The target was a polymerase beta nucleotidyltransferase domain-containing protein from Algoriphagus.

Target sequence: MESIALNLDELAKLRKILSENGVSKAFLFGSVVTKNFDPDKSDLDILVDLEEKDPLKRGEKLLSIWDEIEFALGRRVDLVNLESLKNPILIEEIHKSKVLCYDREGEKMDV

Starting minibinder sequence: NLLKRLRRREKKAGKLYEEMLDEILDPRRRGLASAEEVERQLREAYEIFRETLERILRRELARARAEFDEEEEEEEQ

In silico complex, binder last:
């Protein structure tokens, strides 16, 4: 059985930060959703969808979200904004592995 | 150590900052904004980044201070 390399307490902290910062949806991807995750060396890969269209306001939110998650979880975090995705290798990786971890409107999540 | 942690966190924050600059300067988005508005956005983006770096430094120095205090306690016992 595949498991996510975050415990329930870490997930709760993550979801609270995302909720408080107005994130629409968020996904975990990369090694954290696979058996390859090394908590000492691997980044926690998070994809976020923000509704904010203004580049300045969105950038400020992204920096705040990244900083808060790294501080709260004590983990190395790589935060990706959905609207900034341009790298085809990264897009393919995300498509293959992403797991919904937060949805502001939804009740059902993959984790 | 402190230097390694600072460099890593500053590099991550810098990547997000560069993405913000790319969007502000993107010709397809910038075509509707005046030169004055773009200049304002660049100045504010830098201010946001500077404040983030100061927060990172402050936090990492506090962590380093706590690690030093723990080492002194172990030596005294």
């Amino acid at each position: 059985m595949e498991s996510i390399a975050l415990n329930l307490d870490e997930l709760a902290k993550l979801r609270k930060i995302l909720s408080e910062n107005g994130v629409s949806k968020a996904f975990l991807f990369g090694s954290v959703v696979t058996k390859n995750f090394d908590p000492d060396k691997s980044d926690l890969d998070i994809l976020v969808d923000l509704e904010e269209k203004d580049p300045l306001k969105r950038g400020e939110k992204l920096l705040s979200i990244w900083d808060e998650i790294e501080f709260a979880l004590g983990r190395r975090v790589d935060l990706v904004n959905l609207e900034s995705l341009k790298n085809p290798i990264l897009i393919e990786e995300i498509h293959k592995s992403k797991v919904l971890c937060y949805d502001r409107e939804g009740e059902k999540m993959d984790v | 150590n402190l230097l390694k942690r600072l460099r890593r966190r500053e590099k991550k924050a810098g990547k997000l900052y560069e993405e913000m600059l790319d969007e502000i300067l993107d010709p397809r988005r910038r075509g509707l904004a005046s030169a004055e508005e773009v200049e304002r956005q660049l100045r504010e983006a830098y201010e946001i980044f500077r404040e983030t770096l100061e927060r990172i430094l402050r936090r990492e120095l506090a962590r380093a201070r706590a690690e030093f205090d723990e080492e002194e306690e172990e030596e005294e016992q």

All structures and binding effects described here were predicted by computation, and none was measured experimentally.

## Mutant 1

The binder edits Q41→R + A66→R scored level with the starting design, which remained the parent sequence. In helix 2, Q41 had grazed target D54 and L56, and arginine kept only the marginal contact with L56, forming no salt bridge to the nearby aspartate. Binder position 66 made no lasting contact with either side chain.

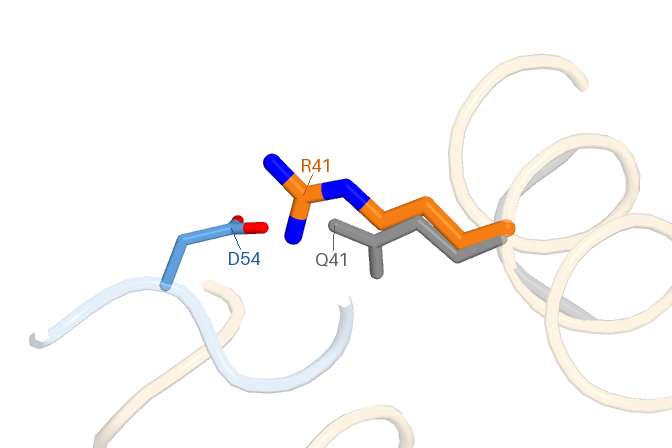
Q41→R beside target D54, with the old side chain in gray, the new one in orange and the target in blue. Each close-up shows one of several predicted models, with close polar atoms joined by dashes; the text goes by what most predictions agree on, which may be fewer bonds.

## Mutant 2

M20→A + E23→P + I56→T was strongly disfavored by the calculation. Alanine lost the methionine's contact with target G59, proline gave up a salt bridge to target R58 and a hydrogen bond to S84, and threonine lay against target D67 instead of W66. The binder shifted, and its A13 and L16 also left that tryptophan. Reduced hydrophobic burial and a proline within helix 1 were both plausible causes.

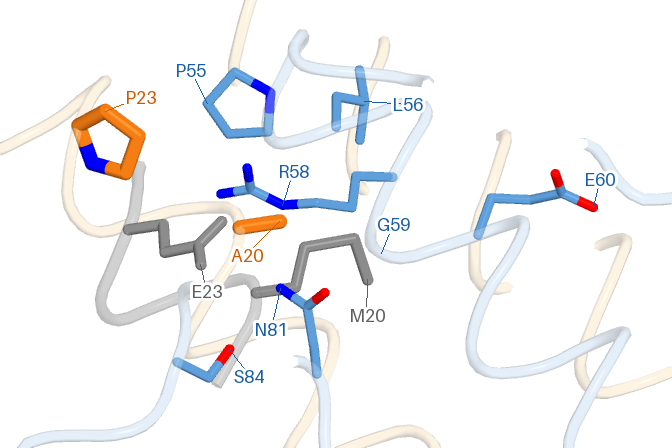
M20→A + E23→P with target P55, L56, R58, G59 and S84.

## Mutant 3

E23→W + A45→I + I48→L scored far below the parent sequence. Tryptophan rested against target P55 and L56 but sacrificed the polar bonds to R58 and S84. In helix 2, position 45 remained peripheral, while leucine at 48 kept target E60 and exchanged L56 for L63. The added nonpolar bulk may have been a poor substitute for a charge pair.

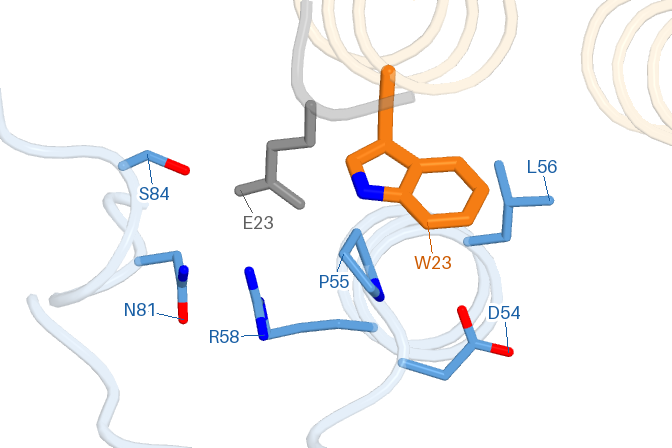
E23→W with target P55, L56, R58 and S84.

## Mutant 4

R9→V + L16→V + R55→Y was predicted to destabilize the complex greatly. The salt bridges from binder R9 to target E70 and from binder R55 to target D67 disappeared. Valine at 16 met target G59 and L63 but no longer reached W66, which also lost binder A13. New contacts along helix 2 apparently did not compensate.

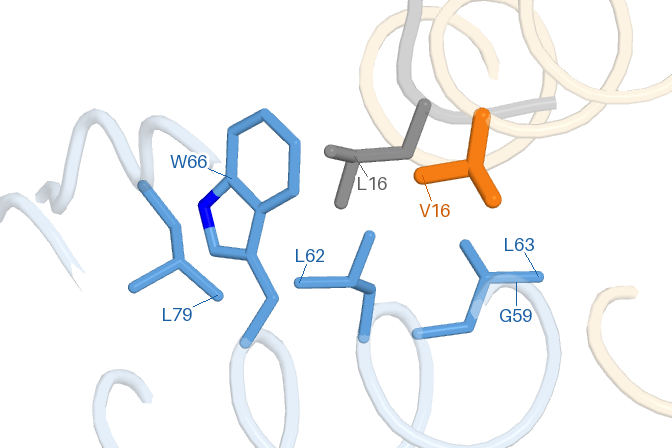
L16→V among target G59, L62, L63 and W66.

## Mutant 5

The calculation was essentially indifferent to R59→H + R63→Q, and the parent sequence was retained. Histidine preserved the contact with target F71 but lost the salt bridge to D67, while binder position 63 stayed out of the interface. That bridge therefore seemed dispensable, although a new contact between binder R9 and target W66 may have offset its loss.

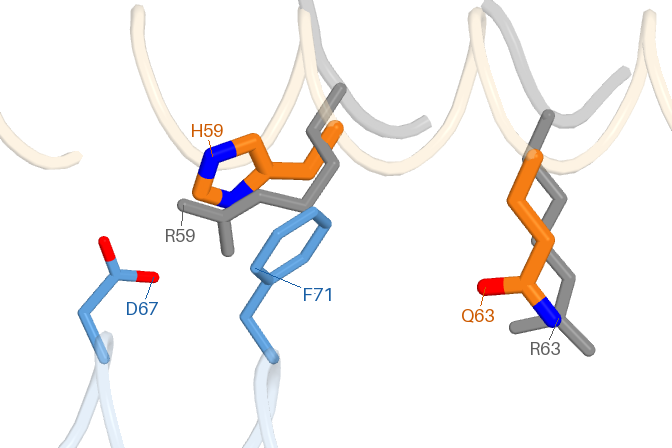
R59→H + R63→Q with target D67 and F71.

## Mutant 6

E23→D + E60→T + R63→Q scored above the parent sequence and replaced it. The shorter acid at 23 lost the hydrogen bond to target S84 but still lay against P55 and paired with R58. Binder T60 made no stable contact, and Q63 only brushed target F71. Elsewhere, binder R9 gained target W66 and binder L16 gained target L62. Aspartate may have let helix 1 settle more snugly, but its contribution was not isolated.

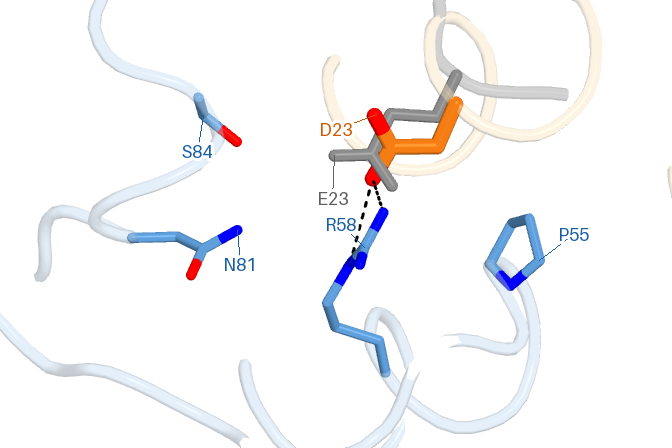
E23→D with target P55, R58, N81 and S84.

## Mutant 7

R9→D + K12→Y was disfavored relative to the new parent sequence. Aspartate placed a negative charge near target E70, where arginine had formed a salt bridge, and binder R8 lost its own bridge to that glutamate. Tyrosine kept contact with target W66 and hydrogen-bonded to D78 and the L79 backbone, but forfeited the lysine's bridges to D43 and D78. This acidic surface appeared to prefer positive partners.

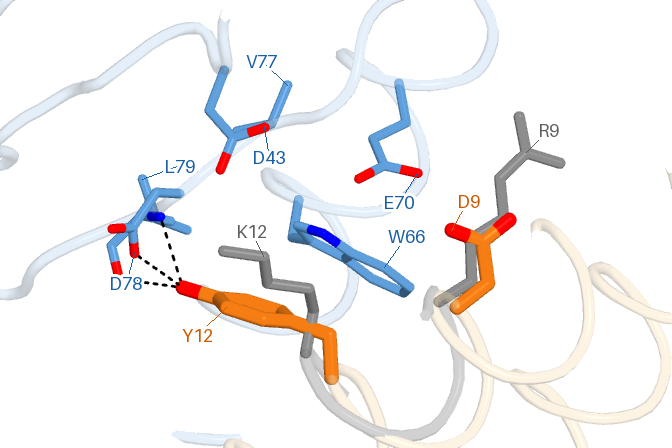
R9→D + K12→Y with target D43, W66, E70, D78 and L79.

## Mutant 8

L16→V + R29→Y was predicted to destabilize the complex. Valine retained target L62 and L63 and added G59, but once more both it and binder A13 lost target W66. Tyrosine gave up the arginine's contact with target P55. The recurring pattern suggested that valine, shorter than leucine and less suited to a helix, could not span this hydrophobic patch.

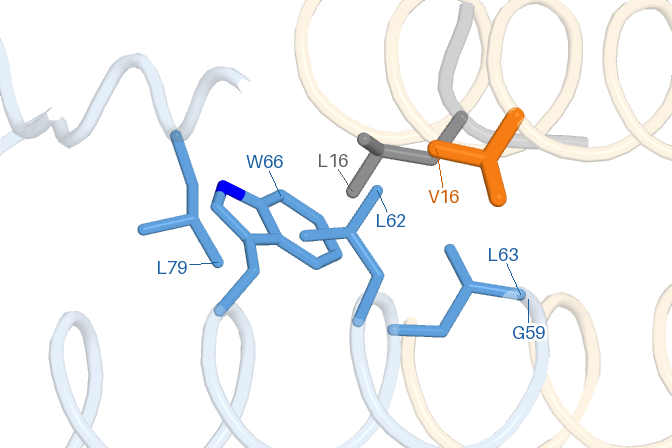
L16→V with target G59, L62, L63 and W66.

## Mutant 9

With K15→Y + L16→Q + D23→G, the design scored far below the parent sequence. The edits at 15 and 23 removed the salt bridges to target D78 and R58, respectively. Glutamine set a polar amide against target L62 and L63 and did not engage W66. Poorer burial, lost charge pairing and glycine's weak helix propensity could all have contributed.

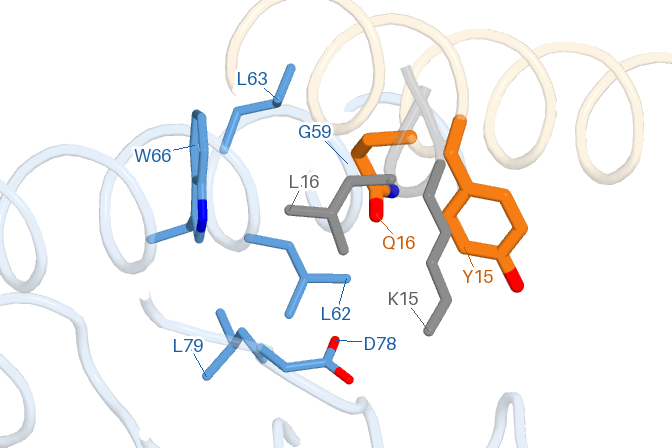
K15→Y + L16→Q with target L62, L63, W66 and D78.

## Mutant 10

The calculation disfavored R8→N + M20→E + R29→H. Glutamate at 20 left target L56 but gained contact with L62, a salt bridge to R58 and hydrogen bonds to N81 and S84. Meanwhile, asparagine lost target E70 and R76, and histidine lost target P55. The new polar bonds perhaps failed to repay these losses and the cost of stripping water from a carboxylate.

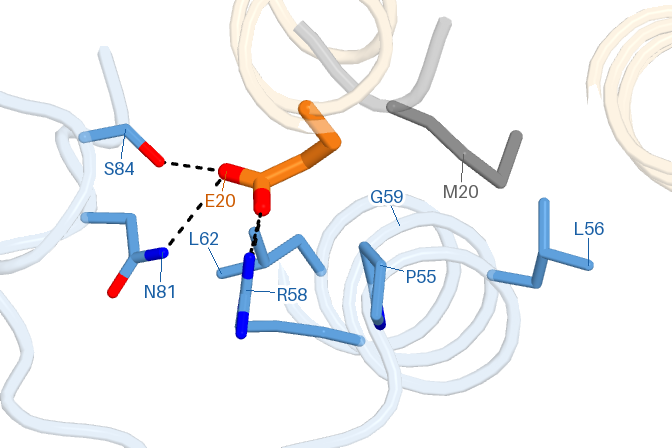
M20→E with target L56, R58, G59, N81 and S84.

## Mutant 11

A large destabilization was predicted for E19→Q + I24→Y. Both positions had been marginal to the interface. Glutamine now hydrogen-bonded to the backbone of target N81 and met S84, while tyrosine lay against target P55 and L56. Although binder A13 lost target W66, the contacts were mostly gains and did not explain so large a penalty.

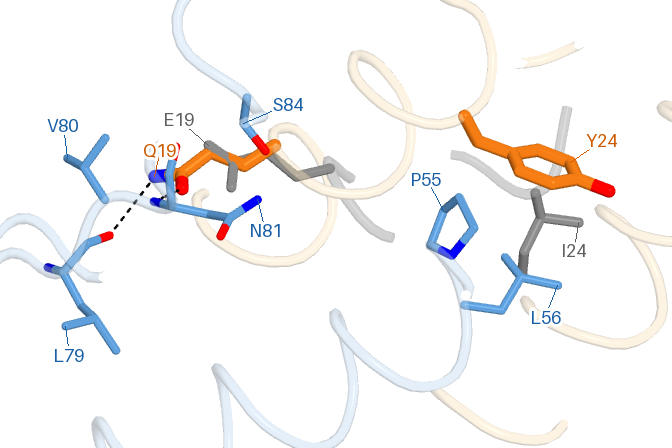
E19→Q + I24→Y with target P55, L56, N81 and S84.

## Mutant 12

L16→Q + E19→P + R40→I scored far below the parent sequence. The binder could not be placed reliably, so its new contacts were unknown. L16 had nestled against target L62, L63 and W66, whereas binder E19 and R40 had been peripheral. A polar residue at 16 and a nearby helix-breaking proline may together have disrupted the binding face.

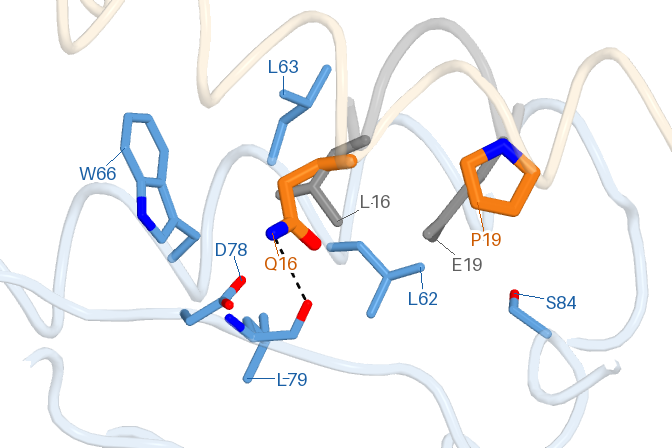
L16→Q + E19→P with target L62, L63, W66 and S84.

## Mutant 13

L16→Q + R40→Q + R59→S was heavily disfavored by the calculation. Glutamine at 16 again lost target W66, as did binder A13, while binder K12 lost target D43 and binder M20 lost target L56. Position 40 gave up only a glancing contact. Serine left target F71 and held D67 by a hydrogen bond in place of a salt bridge. The losses along helix 1 suggested that L16 helped to seat its neighbors.

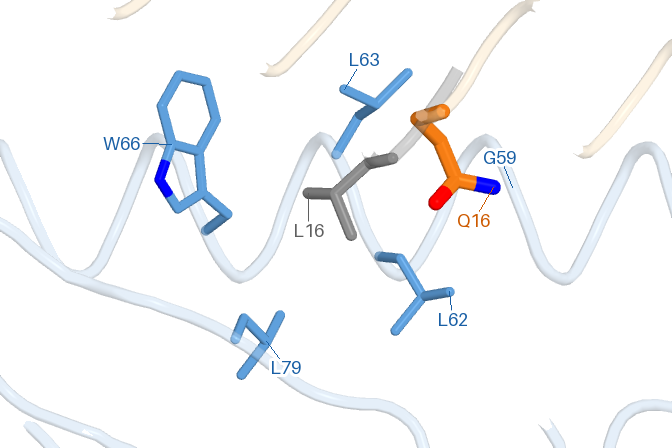
L16→Q among target G59, L62, L63 and W66.

## Mutant 14

E44→D + R55→I left the predicted stability about unchanged and was not carried forward. Aspartate still lay against target L56, while isoleucine lost the salt bridge to target D67. As in mutant 5, one bridge to that aspartate seemed expendable, possibly because the binder offered two arginines there. A new hydrogen bond from binder Q41 to target D54 may also have compensated.

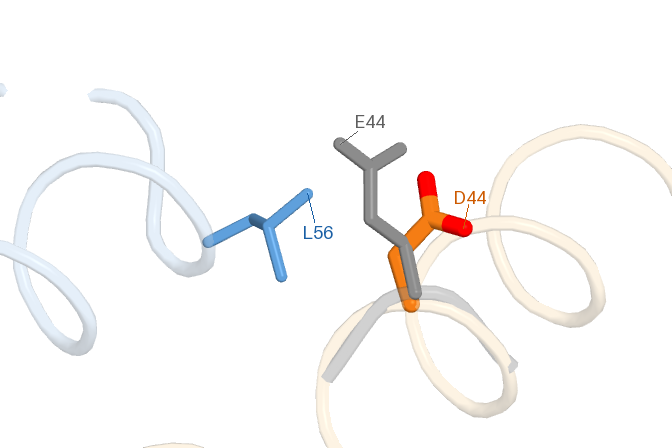
E44→D beside target L56.

## Mutant 15

M20→F + R29→V + I56→Y was predicted to destabilize the complex severely. Phenylalanine kept target L56 and G59 and added L63, but valine lost target P55, and tyrosine left target W66 to skim D67 and E70. Binder R8, L16 and D23 also lost their respective contacts with target E70, L62 and P55. The bulky rings may have disturbed a fit better served by aliphatic side chains.

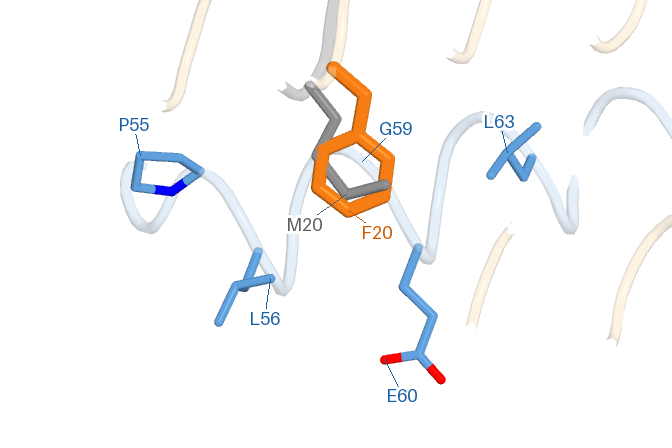
M20→F with target L56, G59 and L63.

## Mutant 16

R9→L + L16→D + R55→Y scored far below the parent sequence. No dependable binding arrangement emerged, so any explanation rested on the former contacts. The edits removed arginines that had paired with target E70 and D67, and put an acid where leucine had met target L62, L63 and W66. Burying that charge near an already acidic surface would probably have been costly.

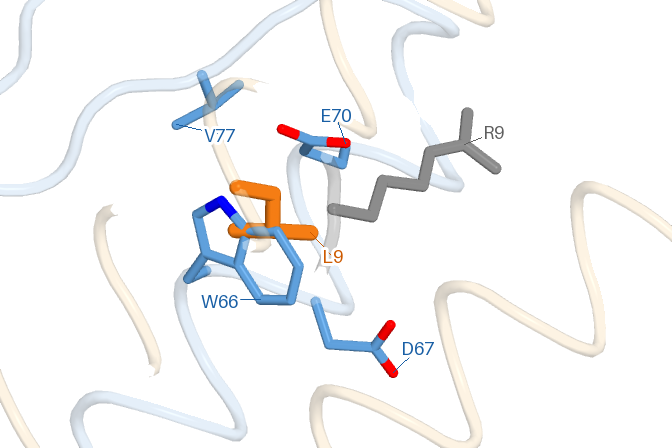
R9→L with target W66, D67 and E70, the mutant superimposed on the pose of the parent sequence.

## Mutant 17

The calculation strongly disfavored R8→N + L16→R. Asparagine lost the salt bridge to target E70. Arginine still lay along target L62 and L63 and hydrogen-bonded to the L79 backbone, but it missed W66. Binder A13 also lost that tryptophan, and binder K12 lost its bridge to target D78. Side-chain length and an extra hydrogen bond apparently could not replace leucine's nonpolar fit.

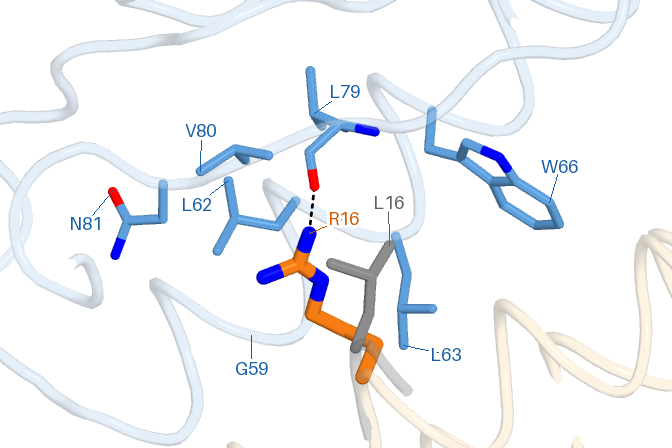
L16→R with target L62, L63, W66 and L79.

## Mutant 18

K11→R + P27→A was predicted to stabilize the complex and became the parent sequence. Position 11 had no persistent target contact before or after, and alanine at 27 only grazed target P55, where proline had made no steady contact. Binder Q41 gained a hydrogen bond to target D54 and contact with L56, while binder R29 left target P55. Removing proline may have relaxed the end of helix 1, though the two edits were not tested separately.

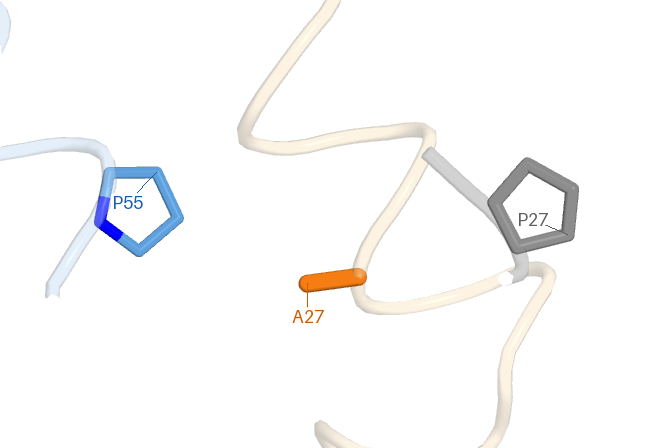
P27→A beside target P55.

## The final design and the target's preferences

The best design was mutant 18, which scored above the starting design and carried K11→R + E23→D + P27→A + E60→T + R63→Q. Its interface was predicted with confidence.

Final sequence: NLLKRLRRRERKAGKLYEEMLDDILDARRRGLASAEEVERQLREAYEIFRETLERILRRTLAQARAEFDEEEEEEEQ

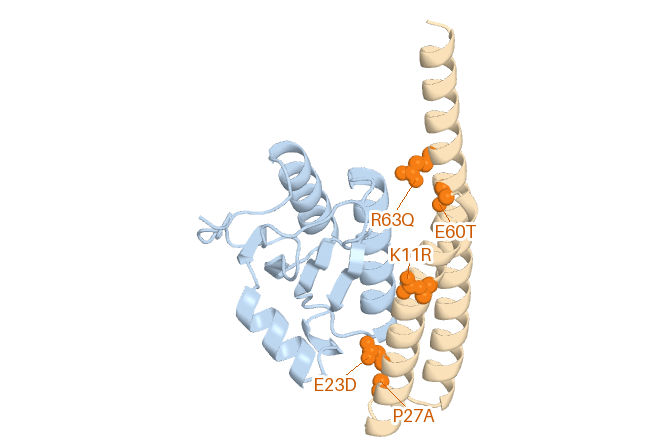
The final complex, with the target in pale blue, the binder in pale orange and side chains that differ from the start as orange spheres.

The predictions favored a nonpolar center, with binder L16 against target L62, L63 and W66, binder A13 and I56 against the same tryptophan, and binder M20 and I48 against target L56. Every mutant that replaced binder L16, M20 or I56 was disfavored, although each carried other edits as well.

Around this center, the predictions favored complementary charges. Binder R8 and R9 paired with target E70, binder K12 with target D43 and D78, and an acid at binder position 23 with target R58. Helix 2 appeared more tolerant, since either R55 or R59 could surrender its bridge to target D67 with little predicted change. Both improvements preserved the center and these charge pairings, and came from conservative or peripheral edits.

The calculations argued against shortened, polar or charged side chains at binder position 16, aromatic bulk at 20, 23, 24 or 56, new proline or glycine in helix 1, and loss of positive charge at 8, 9 or 12. Added hydrogen bonds did not rescue designs that disturbed these features. What the predictions favored was an unbroken helix with aliphatic side chains over the target's hydrophobic patch, basic residues at one end and an acid at the other.